# Designing a minibinder against a bacterial RES domain-containing protein

The target is a bacterial RES domain-containing protein.

Target sequence: MIVYRVANVKYKDSTLSGIGAEKVGGRWNSVGTRAVYCSENISLALLEYYVHSENIAYLPKKILIAKIKFPDEFVIEELDELPERWSQYPYSSKTTKVFTEVAKDINRFALKVPSTIVSLESNIILNPLFKEFGKVQIVEFIELPINDRLKKDKH

Starting binder sequence: MEELIEELHDEKMGNHYSEALWIIKAELVKEIRRVAPYLSKEQTIKSLIKTAKRLMKRYKGDAQLYGAAKVALEAAEKLLKRERARLAAQ

Backbone model:
Amino acid sequence: MIVYRVANVKYKDSTLSGIGAEKVGGRWNSVGTRAVYCSENISLALLEYYVHSENIAYLPKKILIAKIKFPDEFVIEELDELPERWSQYPYSSKTTKVFTEVAKDINRFALKVPSTIVSLESNIILNPLFKEFGKVQIVEFIELPINDRLKKDKH
Amino acid sequence: MEELIEELHDEKMGNHYSEALWIIKAELVKEIRRVAPYLSKEQTIKSLIKTAKRLMKRYKGDAQLYGAAKVALEAAEKLLKRERARLAAQ
Repeated sequence: MIVYRVANVKYKDSTLSGIGAEKVGGRWNSVGTRAVYCSENISLALLEYYVHSENIAYLPKKILIAKIKFPDEFVIEELDELPERWSQYPYSSKTTKVFTEVAKDINRFALKVPSTIVSLESNIILNPLFKEFGKVQIVEFIELPINDRLKKDKH
Repeated sequence: MEELIEELHDEKMGNHYSEALWIIKAELVKEIRRVAPYLSKEQTIKSLIKTAKRLMKRYKGDAQLYGAAKVALEAAEKLLKRERARLAAQ
């Protein structure tokens, strides 16, 4: 199975570490929990990247996307029900606990969650402490330029 | 100025799955825009260090915003070391 994540050009080797999410938390993980946030497709990964910038004109000129592959037999869990206010900020403990509980179990690989950006599409959160996580591979880094029209500052 | 903002992004301020990090980065960008026309790059980075420390105090009760402010401090400290090394090599 293939998933995508925008990588940090300077810290490519940390793409699968989950340390960034451990330091600052996220919608689905608490601070102190490692989590690797990925998207089902490249366009969703780009949209998630763009909406988390106060001004797209200040983004780097090029984007690095990690193409991540893992065995099809790895289980990706889904939510039976969405927590109340799951799509809101500030994040509630009801969402930040969800992947935090998954990540405590070395036998649990991943959780599929809805995107707040494209609600019919999903992000996939990987547990870097999963016992077979060594089988998760970055098969390619895809370099994409940011369109200059998107970076144009209005003045 | 845009160079410094891009350097912050590359120093782990570009986590696109964190609203807290986006909020803190926006505060640092505001500070850059306020002082960079009047200060050296080194002095601007020193102002970012002060700003990050203030944000850590402000958000002490919010684990994600506090964590994001701490990442901002670490990023600015790395940029200060890099700038000082560049100046010393001249």

All structures and binding effects here are model predictions, and experiments might show something different.

## The first helix and the central loop

Round 1 places Lys12Val in the binder: likely a better binder than the starting design. Lys12, in helix 1, rests against target Tyr11 but holds its positive charge near target Lys23. Valine makes no lasting contact, so relief of that repulsion is a plausible explanation. Nearby, binder Asp10 takes over from Glu11 in a salt bridge to target Lys10, and the backbone of binder Gly14 gains a hydrogen bond to target Asn8. This variant becomes the incumbent, the design on which the next mutations are made.

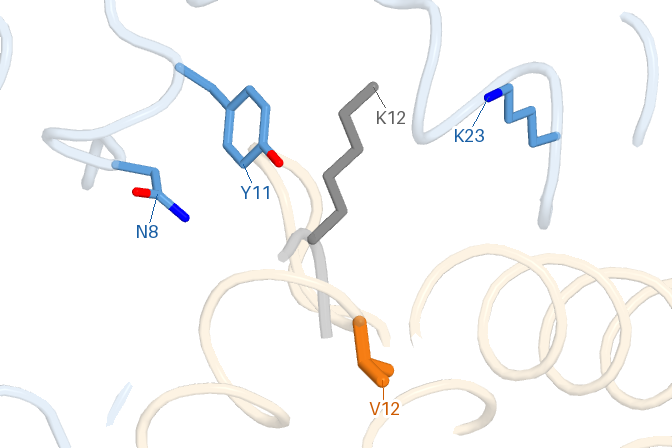
Lys12Val with target Asn8, Tyr11 and Lys23; in the close-ups, the old side chain is gray, the new one orange and target residues blue. These views use one predicted model apiece and draw its polar contacts as dashes; the description keeps to bonds found in a majority of the models.

Once the Trp22Phe and Lys78Tyr variant of round 2 is considered, binding is expected to stay level with the incumbent. In helix 2, phenylalanine meets the same target residues as tryptophan (Tyr49, His52, Ser53 and Leu59), suggesting that a smaller aromatic ring can cover this patch. In helix 4, position 78 trades a hydrogen bond to target Tyr11 for one to Lys10. Neither mutation is kept.

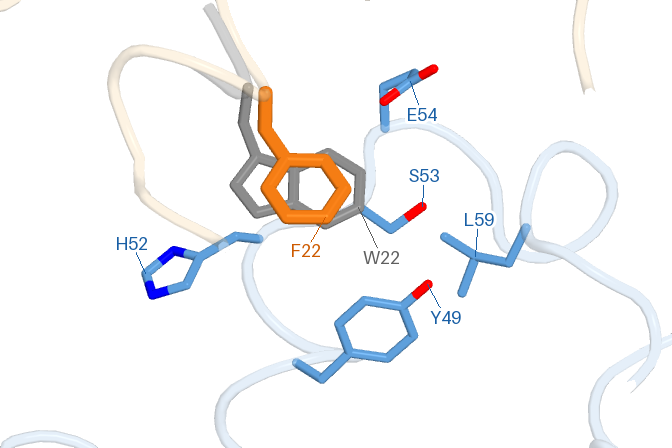
Trp22Phe with target Tyr49, His52, Ser53, Glu54 and Leu59.

In round 3, His16Phe together with Ala68Ser is predicted to hinder binding. Binder His16, in the loop between helices 1 and 2, lies against target Gly20, Ala21 and Tyr37 and hydrogen-bonds to the backbone of Gly25. Phenylalanine preserves and extends the packing, but its ring cannot form that bond. This is the likelier cost, although Ala68Ser, which only grazes target Val24, may contribute. Both are dropped.

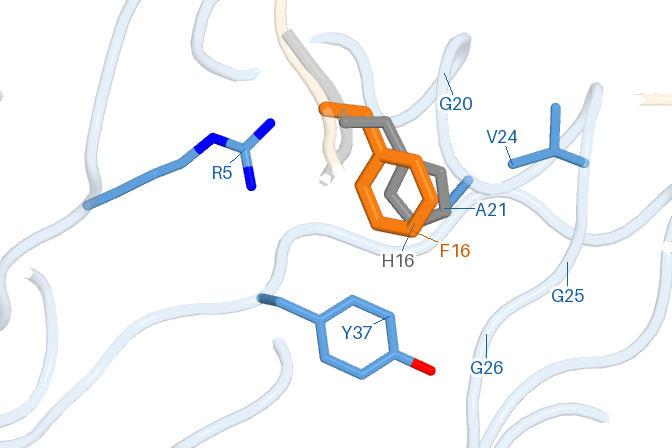
His16Phe with target Gly20, Ala21, Val24, Gly25 and Tyr37.

Round 4 puts Asn15Asp, Thr44Ile and Ala89Lys on the binder: predicted binding is up against the incumbent. Loop residue Asn15 hydrogen-bonds to target Ser14 and the backbones of Asn8 and Tyr11. Aspartate keeps the main-chain bond to target Arg5 but shifts its side chain, resting on Ser14 and bonding to Ser17 and the Gly20 backbone. A carboxylate is a good acceptor for hydroxyl and amide groups, which may explain the gain. Binder positions 44 and 89 make no lasting target contact, though indirect effects cannot be excluded. All three mutations carry forward.

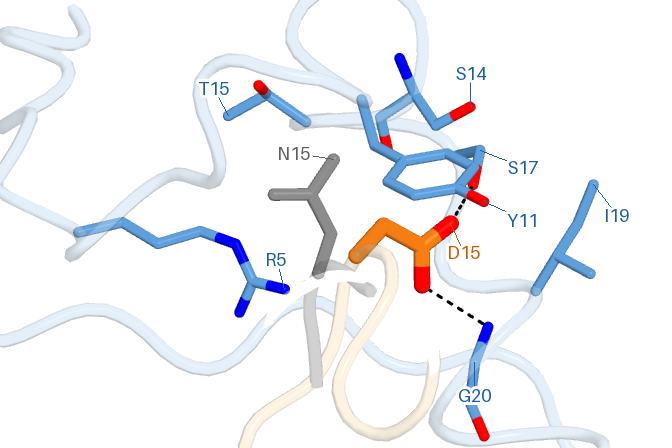
Asn15Asp with target Arg5, Tyr11, Ser14, Ser17 and Gly20.

## Helices 2 and 4 around target Tyr89 and Val24

Round 5 introduces Glu11Asp and Glu19Asn: likely on par with the incumbent. In helix 2, Asn19 gives up glutamate's salt bridge to target Arg27, but retains the hydrogen bond to Tyr91 and adds one to His52. Binder Asp11 keeps its bond to target Tyr11 and pairs with Lys10. The gains may offset the loss, and the incumbent stands.

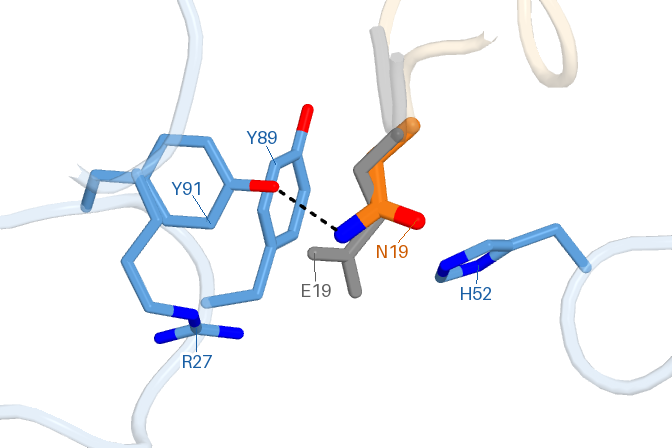
Glu19Asn with target Arg27, His52, Tyr89 and Tyr91.

With Ala68Leu and Arg82Trp in round 6, binding is expected to decrease sharply. Both lie in helix 4. Leucine presses on target Val24, which alanine only grazes, while tryptophan removes a positive charge near target Lys10. These changes look attractive, yet binder His16, Tyr17 and Glu19 lose their hydrogen bonds to target Gly25, Ala7 and Tyr91, respectively. The added bulk may push the binder out of register. The pair is rejected.

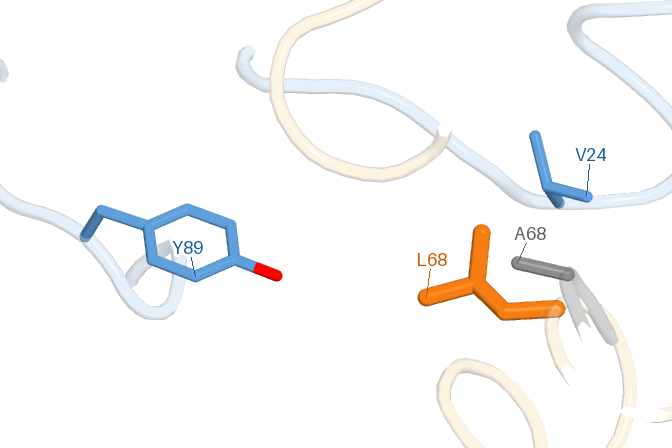
Ala68Leu with target Val24 and Tyr89.

In round 7, Leu21Tyr is predicted to hinder binding severely. Either side chain reaches from helix 2 to target Val24, and binder Tyr17 loses its bond to the target Ala7 backbone. The contacts alone do not explain so large an effect. A rigid ring with a polar tip may fit poorly where leucine meets this small hydrophobic side chain. Leu21 stays.

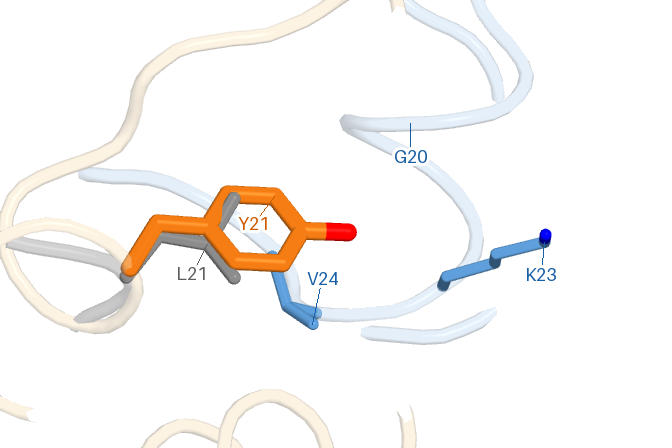
Leu21Tyr with target Gly20, Lys23 and Val24.

Round 8 combines Leu21Met, Gly67Asp and Val71Ile: predicted binding is far down. Binder Met21 still meets target Val24, and position 71 moves from Lys23 onto Val24. Asp67 brings a charged side chain to a spot where glycine lies close to both. Meanwhile, binder Gln64 loses its packing on target Val24 and Gly25 and its bond to the Gly26 backbone. Crowding may dislodge this part of helix 4, but no single mutation can be blamed. None is kept.

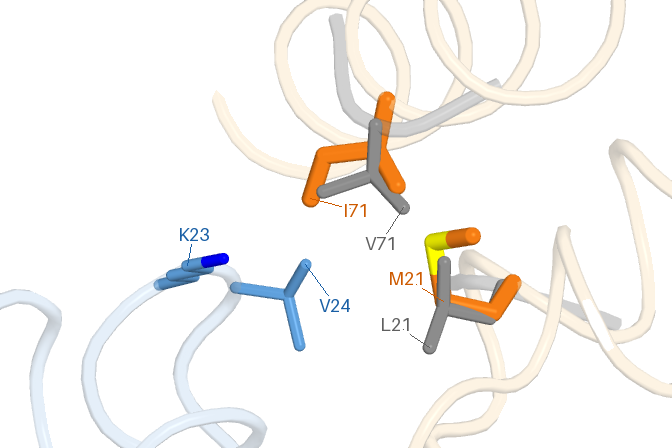
Val71Ile and Leu21Met with target Lys23 and Val24.

## The flanks and the loop

Round 9 brings Glu11Lys and Leu65Ile: likely a poorer binder than the incumbent. Binder Glu11 packs against and hydrogen-bonds to target Tyr11, whereas lysine barely reaches it and places a positive charge in the neighbourhood of target Lys10. Position 65 only brushes target Tyr89 in either form, so the charge reversal is the more likely cause. Both are dropped.

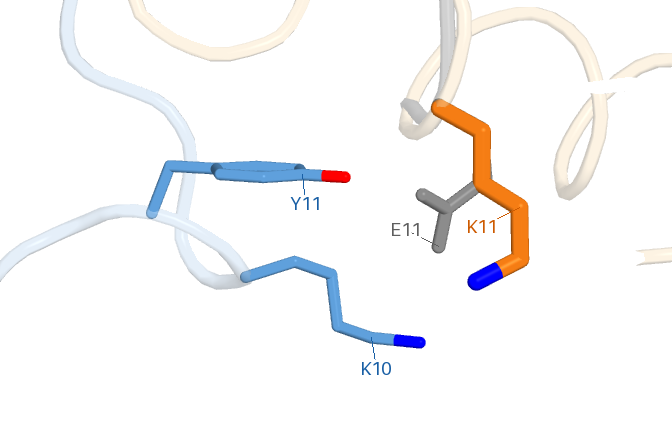
Glu11Lys with target Lys10 and Tyr11.

With Arg33Lys in round 10, binding is expected to stay level. Both long, basic side chains extend from helix 2 to lie against target Tyr58. Lysine adds a hydrogen bond, but such a bond may be worth little where water competes for the same partners. Arg33 remains.

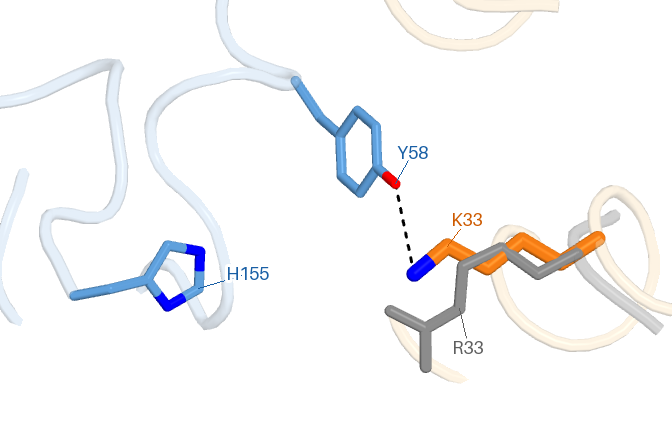
Arg33Lys with target Tyr58 and His155.

In round 11, Glu11Val, Asp15Arg and Ala26Leu are predicted to hinder binding severely. No reliable bound arrangement emerges, so only the old contacts offer clues. Valine cannot supply Glu11's hydrogen bond to target Tyr11. Arginine puts a long cation where Asp15 bonds to target Ser17 and Gly20, and leucine adds bulk near target Glu54. Any of these could matter, and all are rejected.

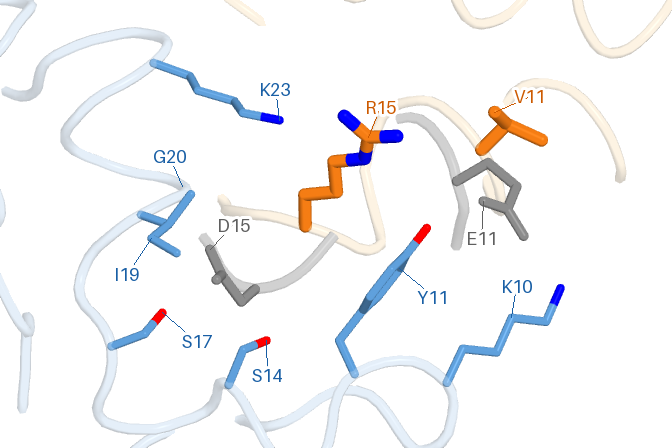
Asp15Arg and Glu11Val with target Lys10, Tyr11, Ser14, Ser17, Gly20 and Lys23.

Round 12 puts Tyr17Val and Ala26Val on the binder: predicted binding is down. Loop residue Tyr17 packs against target Val6 and Tyr49 and bonds to the Ala7 backbone; valine keeps only the Tyr49 contact. Binder Val26 now meets target Ile56, while binder Glu19 loses its links to target Arg27 and Tyr91 and bonds to His52 instead. Either valine could be responsible for that shift, and neither is kept.

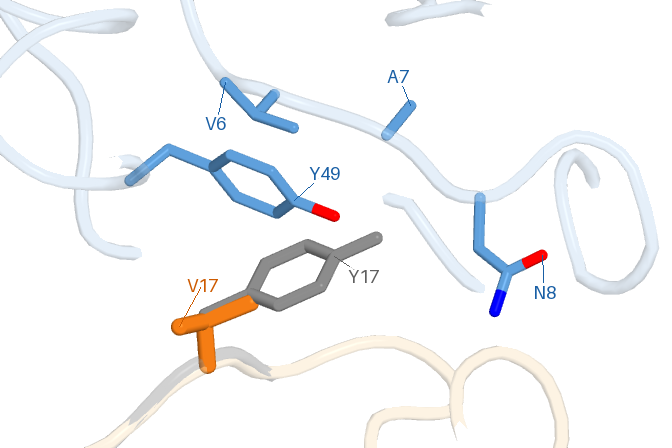
Tyr17Val with target Val6, Ala7, Asn8 and Tyr49.

Round 13 makes Ala63Val in helix 4: likely on par with the incumbent. Valine turns a glancing contact with target Val31 into closer packing. There appears to be room for the larger group, but little reward for it, so Ala63 remains.

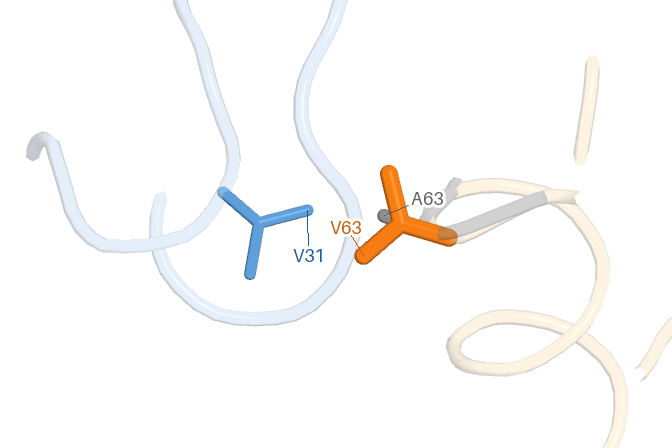
Ala63Val with target Val31.

With Tyr17Gln in round 14, binding is expected to stay level. Like valine, glutamine keeps the contact with target Tyr49 and gives up Val6 and Ala7. Those losses alone therefore seem not to explain round 12, where valine's branched shape, the accompanying Ala26Val or the broken salt bridge to target Arg27 may have mattered more. That bridge survives here. The incumbent is unchanged.

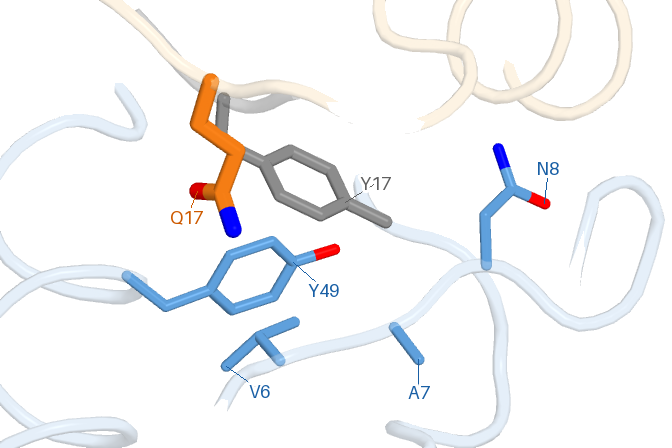
Tyr17Gln with target Val6, Ala7, Asn8 and Tyr49.

## The surface near target Lys23 to Gly26, and helix 2

In round 15, Leu21Met, Arg33His and Gln64His are predicted to hinder binding. Binder Gln64 lies along target Val24, Gly25, Gly26 and Tyr91, its amide bonding to the backbones of Gly26 and Asn29. Histidine replaces these bonds with one to the Val24 backbone, perhaps because a ring cannot match the amide's reach. Binder Met21 and His33 retain contact with target Val24 and Tyr58, respectively. Gln64His is the clearest suspect, although Leu21Met also appears in round 8 and is never tested alone. All three are dropped.

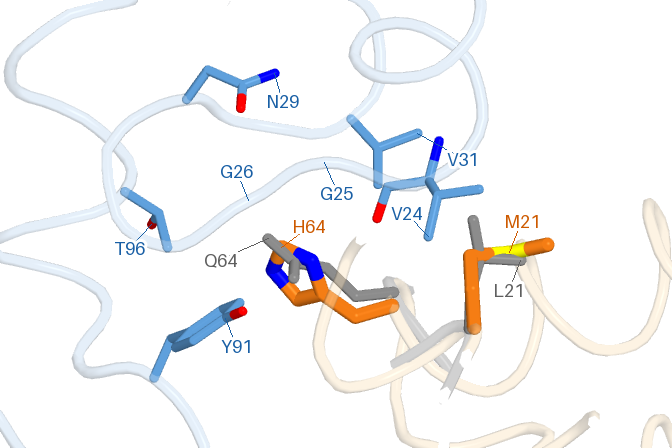
Gln64His and Leu21Met with target Val24, Gly25, Gly26, Asn29 and Tyr91.

Round 16 puts Lys25Met and Gly67Ala on the binder: predicted binding is up. Neither makes much direct contact. Position 25 moves from brushing target Tyr58 and Leu59 to brushing Ile56, and position 67 still grazes Lys23 and Val24. Around them, binder Glu6 and His9 settle onto target Tyr58, and Trp22 exchanges Leu59 for Ile56. Methionine may suit this hydrophobic edge, and alanine may steady helix 4 with little added bulk. Their contributions cannot be separated, and both carry forward.

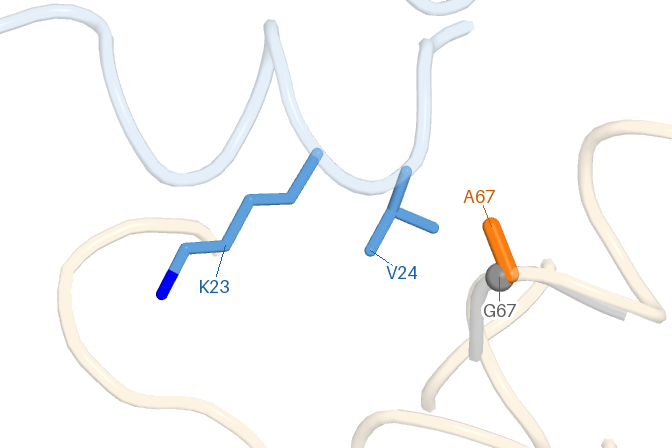
Gly67Ala with target Lys23 and Val24.

Round 17 introduces Glu7Asp, Gly14Arg and Arg33Met: likely on par with the incumbent. Binder Asp7 gains a salt bridge to target Lys10. Arg14 keeps the loop's backbone bond to target Asn8 and packs on Tyr11, but brings a positive charge near Lys23. Met33 loses the bonds that arginine now makes to the backbones of target Ile56 and Ala57. The effects may cancel, and none of the mutations is kept.

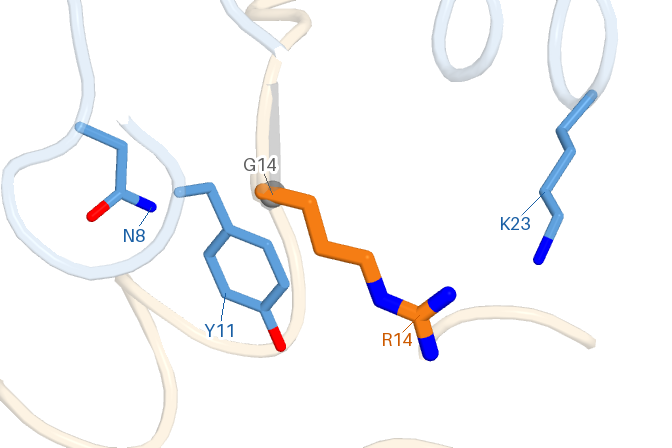
Gly14Arg with target Asn8, Tyr11 and Lys23.

With Glu19Arg and Ala20Leu in round 18, binding is expected to decrease sharply, and no bound arrangement is predicted with confidence. Binder Glu19 pairs with target Arg27 amid His52, Tyr89 and Tyr91. The neutral asparagine of round 5 is tolerated there, but arginine is longer and would face a like charge. Leucine also enlarges binder position 20, close to target Val24 and Tyr89. Repulsion, crowding or both may be at work, and the pair is rejected.

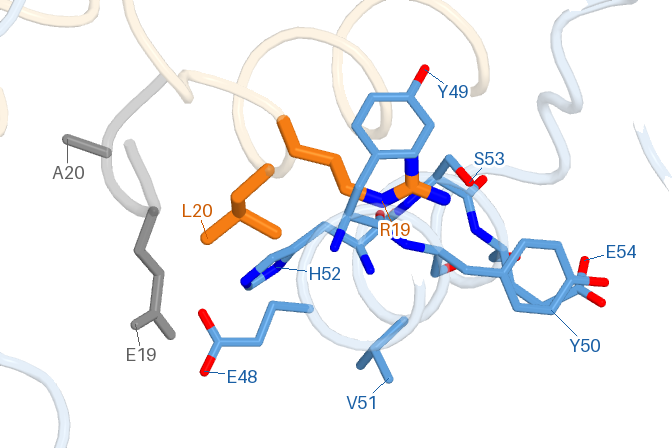
Glu19Arg and Ala20Leu, laid onto the earlier design's pose, with target residues Glu48 to Glu54.

## What the target asks of a binder

The best design is the incumbent from round 16, carrying Lys12Val, Asn15Asp, Lys25Met, Thr44Ile, Gly67Ala and Ala89Lys. It is predicted to bind far better than the starting design, with a confidently modelled interface.

Final binder sequence: MEELIEELHDEVMGDHYSEALWIIMAELVKEIRRVAPYLSKEQIIKSLIKTAKRLMKRYKGDAQLYAAAKVALEAAEKLLKRERARLAKQ

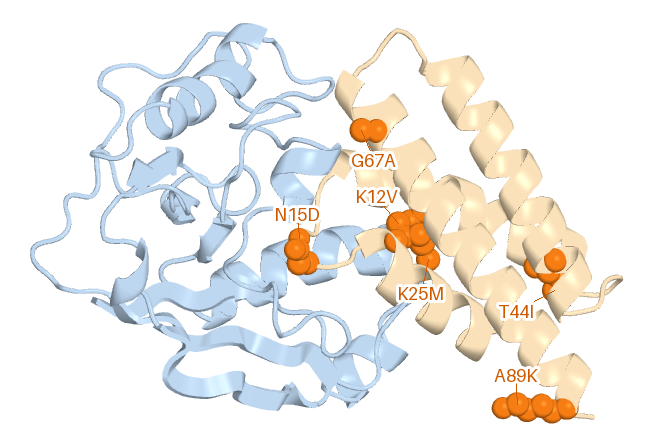
The whole final complex, with the target pale blue, the binder pale orange and side chains that differ from the start shown as orange spheres.

The predictions favor a binder that meets the target's backbone and hydroxyl groups with well-placed polar side chains. These are Asp15 for target Ser14, Ser17 and Gly20, His16 for Gly25, and Gln64 for Gly26 and Asn29. Binder position 11 suits an acid near target Lys10 and Tyr11. Position 19 suits glutamate beside target Arg27, with asparagine a possible alternative.

For packing, they favor leucine at binder position 21 against target Val24 and an aromatic ring at 22 against Tyr49 and His52, while helix 1 rests on Tyr58. Binder positions 17, 33 and 63 allow some latitude.

The main thing to avoid appears to be crowding around target Val24. The predictions favor small residues at binder positions 20, 67 and 68 and disfavor tyrosine at 21. They also argue against positive charge at binder positions 11, 12, 15 and 19, on a target surface that already presents Lys10, Lys23 and Arg27. Of these warnings, only those at positions 12 and 21 rest on mutations tested alone.